# A helical minibinder against a BlaI/MecI/CopY family regulator

A phenylalanine, the second of an adjacent pair, marks one end of a largely helical site on this target, a BlaI/MecI/CopY family transcriptional regulator from Alphaproteobacteria. The binder is an 87-residue minibinder. All structures here are computed rather than measured, so every effect on binding is a prediction.

Target sequence: MLNKLPPRERQIVDLLYQRSDLSVAEICESLPDQPTGGAVRTMLKRLEDKGCVTRSESDRGFVYSPAVADTVARKTALTDVVKTFFNGSPASAASALLGMSDRLETKELDALEQMIAEARRAKGGQA

Starting binder: SSSERVREAARRILRFAGSFGPPISELGKLMIALKVAMVVEEYGLSEEEIEELLRRVREFLRRRLPEEDVEEIMEFIREAVEAALSQ

Predicted complex (target, then binder):
Amino acid sequence: MLNKLPPRERQIVDLLYQRSDLSVAEICESLPDQPTGGAVRTMLKRLEDKGCVTRSESDRGFVYSPAVADTVARKTALTDVVKTFFNGSPASAASALLGMSDRLETKELDALEQMIAEARRAKGGQA
Amino acid sequence: SSSERVREAARRILRFAGSFGPPISELGKLMIALKVAMVVEEYGLSEEEIEELLRRVREFLRRRLPEEDVEEIMEFIREAVEAALSQ
């Protein structure tokens, strides 16, 4: 992991991890030395070129967030799949898992089918 | 006995997990986590039995996969087991 960002650029990245989706104005207000909007835009461009932040459009104009994958979103998706599986819809859970991957090996499909069959036998066939 | 139940549960999970990697895909990691949660619920394992089971699963994964992947799979396992137990 390269932690060689200039100190001011590192401050912006740290801020965005705390409060994602900030505009240039919000970043300016949130930094202790209150840099100009021009300085913040320059630093955000450099960070974007380095792959450290992303920009998206919002109702407030352009906002910035960290480029690193959001582990919270991934954990939320897993939790939903598990709940779907155990609440009696293994087929729906399987569809969600398949939608999370662009490429599937035959072994992965076979394992998923086996797991669904086991779940249906435990829930539906006896009760 | 509870020791036999944990061993049986581990054997089922390890046989399933052996179908994946290296390298292991994101889907494979999620499927291992789901399988662990299924087995935990099926056997009705206590907290102590779950801790022992996860220790065995972690040891198996560390022998086959990079540490980075093992840590991520164990995180998924904890989330899946927690979700299964709170339904």

That phenylalanine is target F86, which the binder initially surrounds with A37, M38, E41, A84 and Q87. Binder helix 2 runs along hydrophobic target residues including L78, V82, L97 and M115, flanked by helices 1 and 4. Every mutation is in the binder, and each variant is built on and compared with the best design so far.

## Helices 2 and 4 and the surroundings of F86

Combining M31->F and E41->F in helix 2 is predicted to destabilize the complex. M31 originally lies against target E108, L112 and M115, and E41 against target F86. The variant cannot be placed reliably, so poor accommodation of the rigid rings is only a possible explanation.

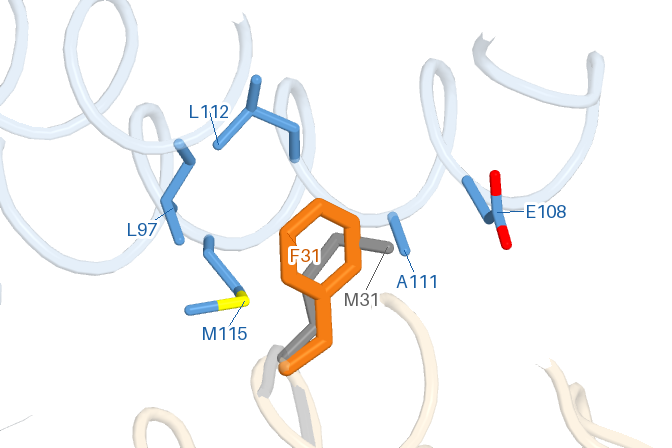
M31->F near target E108, L112 and M115, with the old side chain in gray, the new one in orange and target residues in blue. Each close-up shows one of several predicted models, with close polar atoms joined by dashes; some don't hold up in repeat predictions, and the text doesn't count them.

With E75->R, E79->I and A83->F in helix 4, the modelled interaction gets weaker. Binder E75 forms a salt bridge with target K75, which E79 also touches, while A83 meets target T79 and V82. The new arrangement is uncertain, but replacing both acids near a lysine and adding a positive charge may be costly.

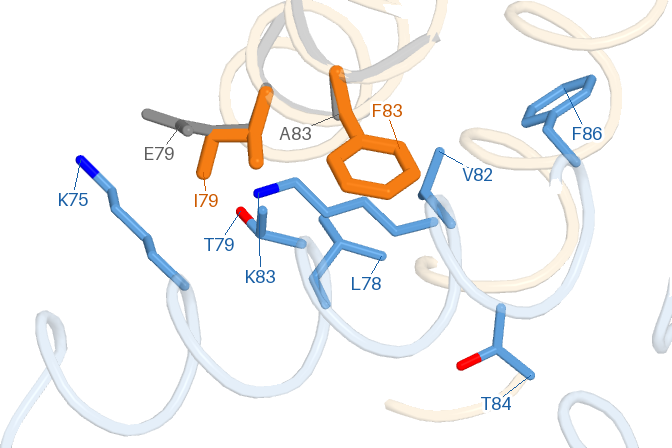
A83->F and E79->I laid onto the earlier design's pose, near target K75, T79, V82 and K83.

The helix 2 pair A37->D and M38->L is computed to be unfavorable. Both original residues touch target F86, and M38 also reaches target F85 and M115. No dependable binding mode emerges, though a carboxylate is plausibly a poor neighbor for the aromatic ring.

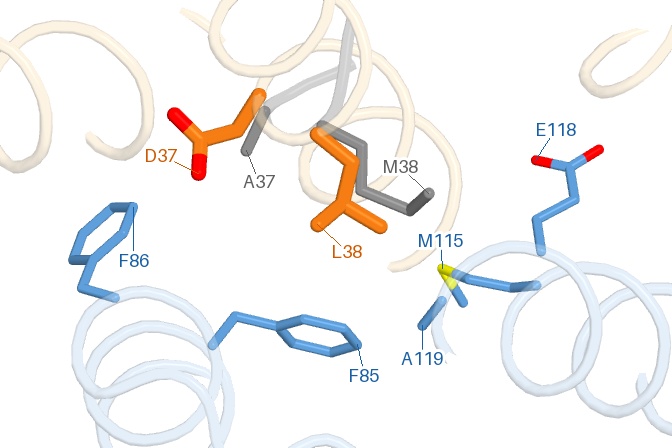
M38->L and A37->D near target F85, F86 and M115.

S25->R, in the loop before helix 2, together with A84->Y in helix 4, is predicted to destabilize the complex greatly. S25 hydrogen-bonds to target E108, and A84 sits against target F86. Either larger side chain could crowd its site, but the variant's position is too uncertain to tell.

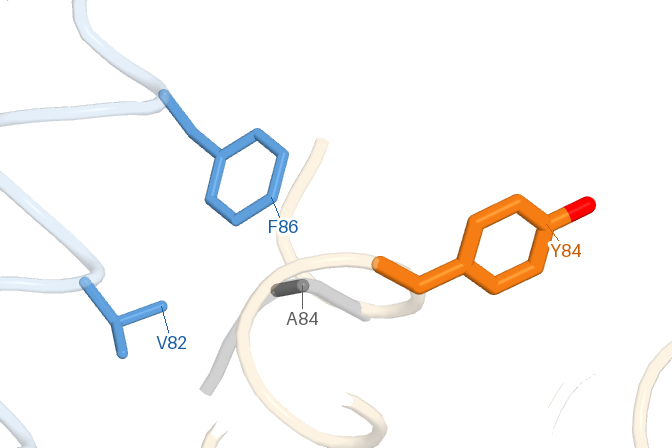
A84->Y laid onto the earlier design's pose, beside target V82 and F86.

After E26->D in helix 2 and A84->L, the modelled interaction is essentially unchanged. The shorter acid keeps the salt bridge to target R74, leucine still touches target F86, and binder A80 gains contact with target L78. Both mutations appear tolerated, but the starting design remains the best so far.

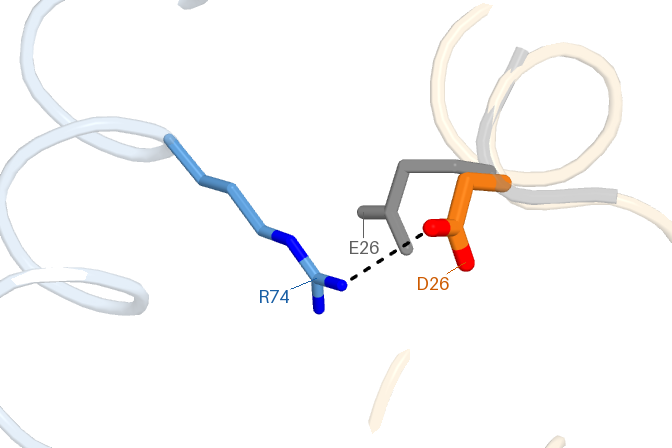
E26->D beside target R74.

## The target loop and neighboring helices

The loop mutation I24->F, paired with L27->R in helix 2, is predicted to stabilize the complex. L27 touches target L97, S101 and E108. Arginine instead hydrogen-bonds to the backbone of target L97, M100 and D102, lies along L104 and forms a salt bridge with E108. Binder F20 also gains contact with target K107.

Position 24 has no consistent target contact before or after, so arginine is the likelier contributor, although it is not tested alone. Its long chain and hydrogen-bond donors suit a loop offering backbone carbonyls near an acid. Both mutations are carried forward.

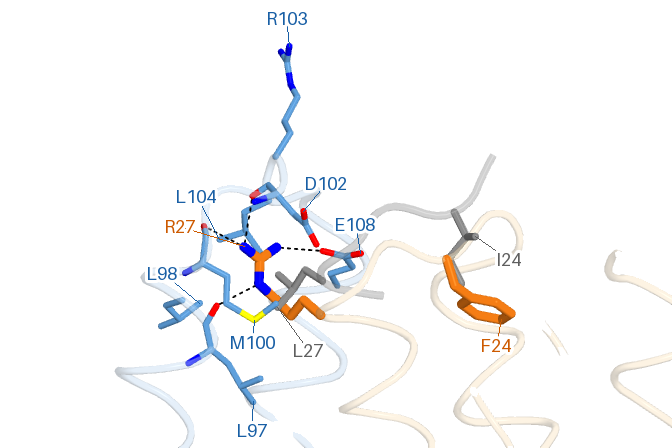
L27->R and I24->F, with target L97, M100, D102, L104 and E108.

F16->H, K35->I and A80->G, in helices 1, 2 and 4 respectively, make the modelled interaction much weaker. F16 covers target A111 and M115, K35 pairs with target E118, and A80 only grazes target V82. The variant has no trustworthy placement. Reduced hydrophobic cover, a missing charge and glycine's low helix propensity could all contribute.

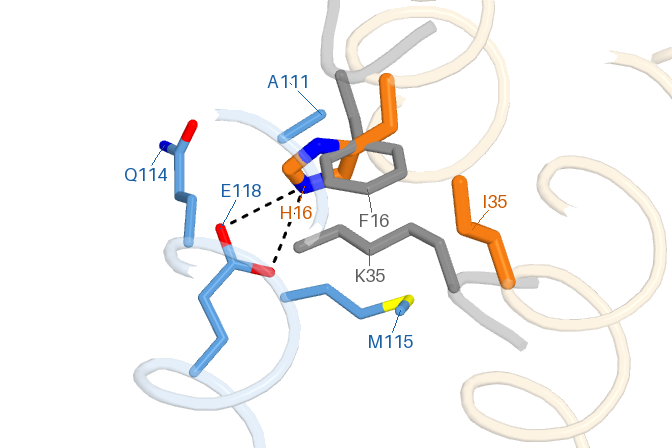
F16->H and K35->I near target A111, M115 and E118.

S25->I with the helix 2 mutation L30->D is computed to be strongly unfavorable. Isoleucine lacks the hydroxyl that serine can offer target E108, and aspartate replaces a leucine resting against target L78 and L97. Burying a charge there would probably be expensive, although the model gives no firm geometry.

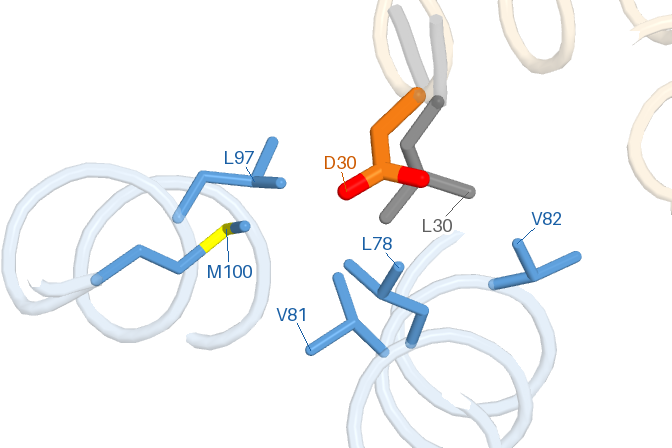
L30->D laid onto the earlier design's pose, among target L78, V82, L97 and M100.

## Along the hydrophobic face

When helix 4 receives E79->V and A83->V, the modelled interaction gets stronger. Binder E79 only brushes target T79, whereas valine settles against target L78. Binder V83 keeps alanine's contacts with target V82 and K83 and adds T79. Compact nonpolar side chains seem to fit this surface, in contrast to the earlier combination containing isoleucine and phenylalanine. Both valines join the best design so far.

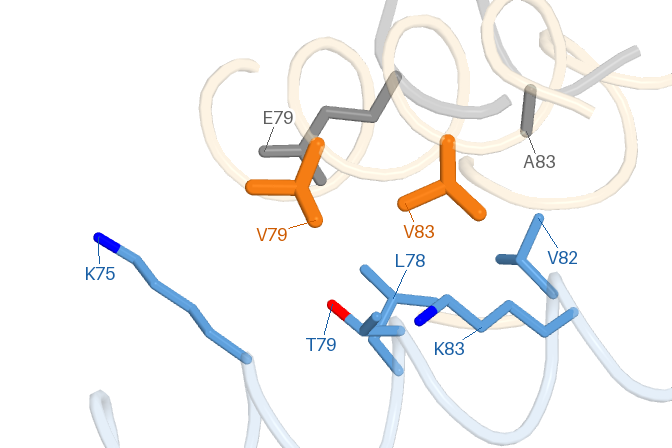
A83->V and E79->V facing target L78, T79, V82 and K83.

A37->E and M38->I are together predicted to destabilize the complex. Glutamate still touches target F86, and isoleucine gains F86 while losing target A119. Elsewhere, binder L34 and V79 gain contacts, but R27 and L30 lose interactions with target M100, and K35 leaves target M115. These mixed changes give no clear cause, though charge beside F86 is again a candidate.

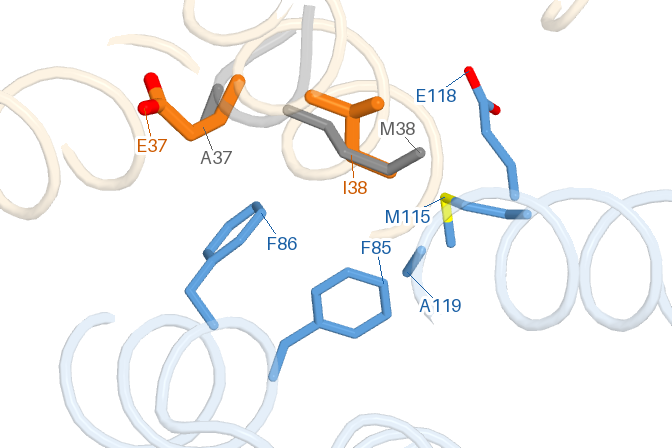
M38->I and A37->E near target F85, F86, M115 and A119.

For S25->Y with A37->W, the computed effect is highly unfavorable. S25 sits by target D102 and E108, and A37 by target F86. The resulting complex is poorly defined, but both positions may simply lack room for a large ring.

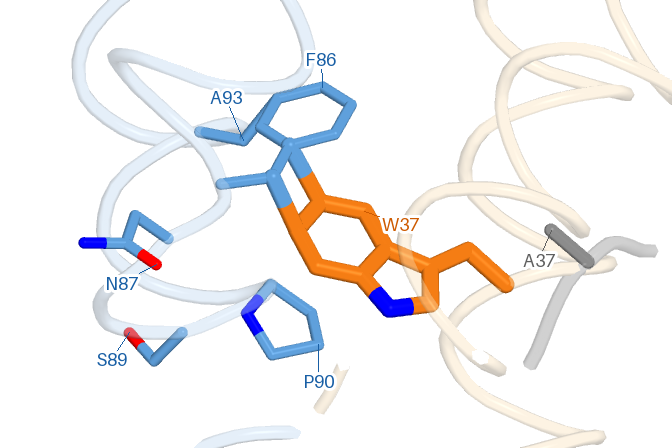
A37->W near target F86, N87, P90 and A93.

The modelled interaction becomes far weaker with M31->W and K35->L. M31 fits against target E108, A111 and L112, while K35 contacts target M115 and E118. No reliable structure shows what replaces these contacts. Leucine cannot form the salt bridge, and tryptophan may fit less readily than flexible methionine.

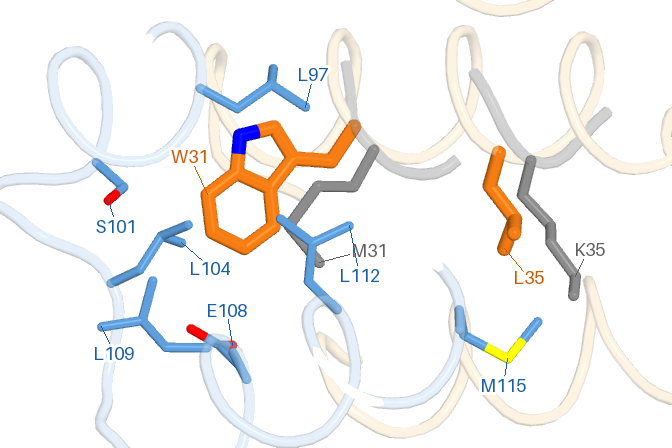
M31->W and K35->L, with target L97, E108, L112 and M115.

Introducing R27->F, M31->H and V79->E is predicted to destabilize the complex severely. Phenylalanine cannot reproduce arginine's side-chain bonds to the target loop and E108. Histidine brings polarity near target L112, and glutamate removes the valine beside target L78. With the placement unresolved, the loss cannot be apportioned.

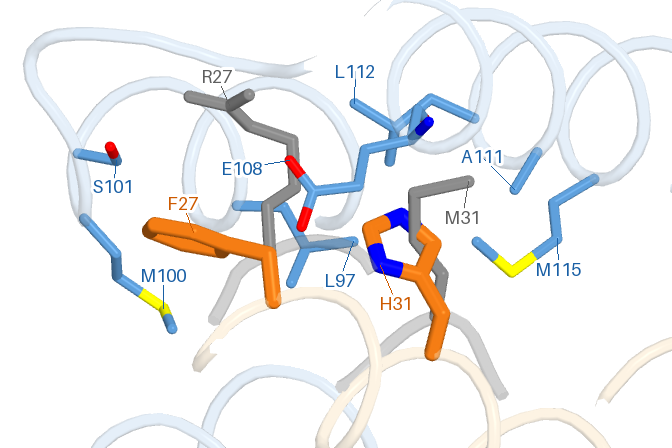
R27->F and M31->H near target L97, M100, E108 and L112.

## The edges of the interface

E26->D with Q87->T, at the binder's C-terminus, is computed to be roughly neutral. Aspartate retains the salt bridge to target R74 and the backbone hydrogen bond to target D102, but approaches D102's like charge. Threonine touches target N87 without glutamine's hydrogen bond, suggesting that this bond matters little. Neither mutation is kept.

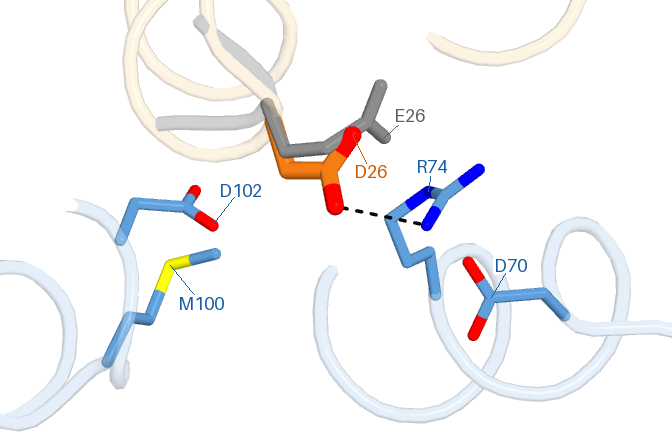
E26->D near target R74, M100 and D102.

F20->L in helix 1 plus E75->A makes the modelled interaction weaker. Leucine keeps contact with target E108 and A111, but trades the ring's contact with target K107 for a backbone hydrogen bond. Alanine loses the salt bridge to target K75, and binder K35 and M38 also lose contacts. The ring, the charge pair or both probably help secure the edges.

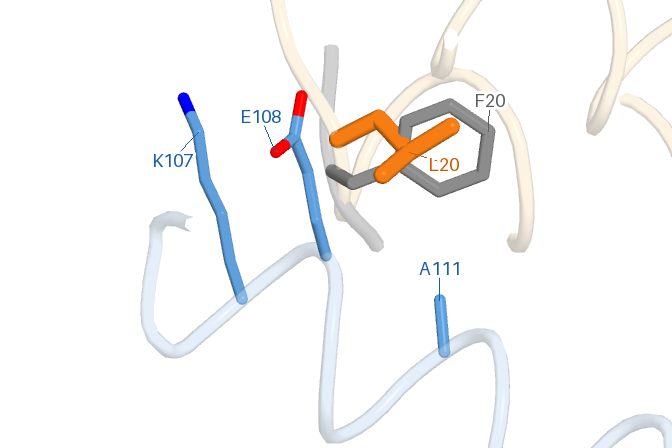
F20->L beside target K107, E108 and A111.

The combination F16->I, E26->P and M38->V is computed to be very unfavorable. It shortens side chains that reach target M115 and removes an acid paired with target R74. Proline also lacks a backbone NH, which could disrupt the bond to target D102. These remain inferences, since the variant finds no well-defined position.

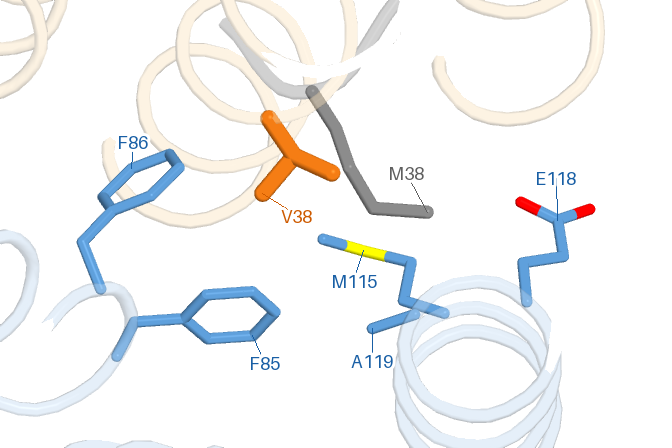
M38->V near target F85, M115, E118 and A119.

## The patch around target L78 and L97

With L30->W and L34->W in helix 2 and V79->Y, the complex is predicted to be much less stable. W30 keeps target L78 but loses L97 and M100. W34 gives up target V82 and reaches A93, L97 and L112, while Y79 only skims target T79. Binder F76 also loses target L78, and M38 and Q87 lose interactions. The bulky rings appear to displace existing contacts.

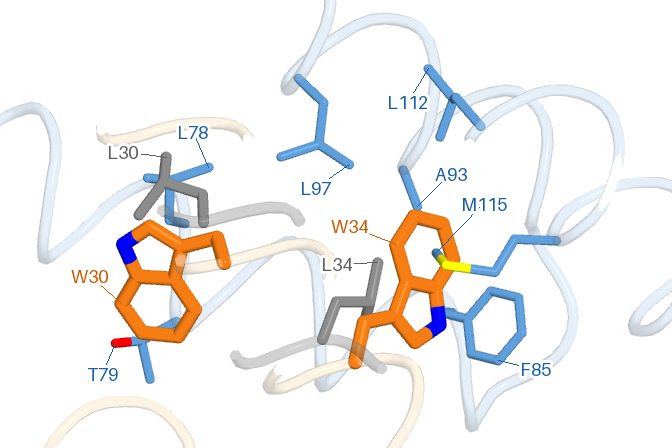
L34->W and L30->W among target L78, F85, L97, L112 and M115.

S19->F in helix 1, L30->F and F76->L in helix 4 are predicted to stabilize the complex substantially. Where serine makes only glancing contact, F19 lies against target K107, D110 and A111. F30 retains target L78, L97 and M100 and adds R74 and A77. L76 keeps target L78 and adds R74, while binder A33 and E72 gain contacts with L78 and R74 respectively. Binder K29 moves near the like charge of R74.

Phenylalanine at position 30 may fill space that tryptophan overfills, perhaps helped by the smaller residue at 76. No mutation is isolated, and all three are kept.

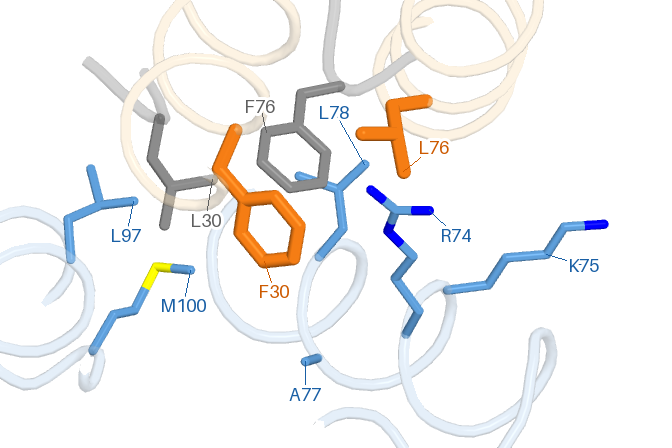
L30->F and F76->L near target R74, A77, L78, L97 and M100.

## What the target wants from a binder

The last variant is the best overall, with a confidently modelled interface and a predicted interaction far stronger than at the start. It carries S19->F, I24->F, L27->R, L30->F, F76->L, E79->V and A83->V.

Final binder: SSSERVREAARRILRFAGFFGPPFSERGKFMIALKVAMVVEEYGLSEEEIEELLRRVREFLRRRLPEEDVEEIMELIRVAVEVALSQ

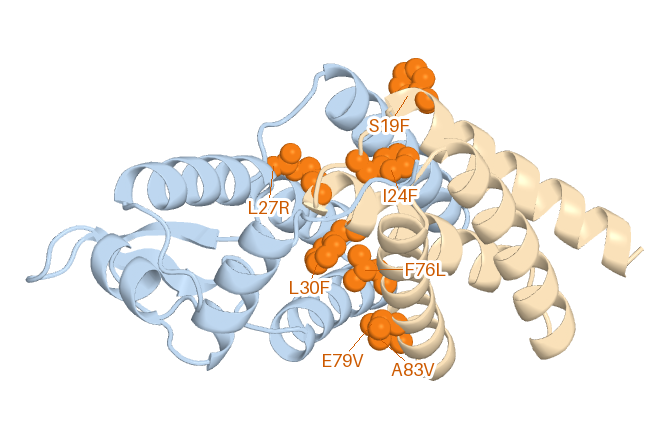
The final complex, with the target in pale blue, the binder in pale orange and side chains that differ from the start as orange spheres.

The predictions favor a closely fitted hydrophobic center. Binder F30, M31, L34 and M38 cover the surface spanning target L78, V82, F85, L97 and L112. Binder L76, V79 and V83 follow the target helix from R74 to K83, and F16, F19 and F20 cover the stretch from target K107 to M115.

Around this center, the models favor arginine at binder position 27 for the target loop backbone and E108, with a small serine at 25. They also favor acids at binder positions 26 and 75 facing target R74 and K75, and lysine at 35 facing target E118. Beside target F86, binder position 37 appears best left as alanine, while 84 tolerates leucine.

The changes to avoid, as far as combined mutations can show, are acids at binder positions 30 and 37, tryptophan at 30, 34 or 37, rings at 31, branched replacements for M38, bulk at 25, and loss of the salt bridges to target R74, K75, E108 and E118.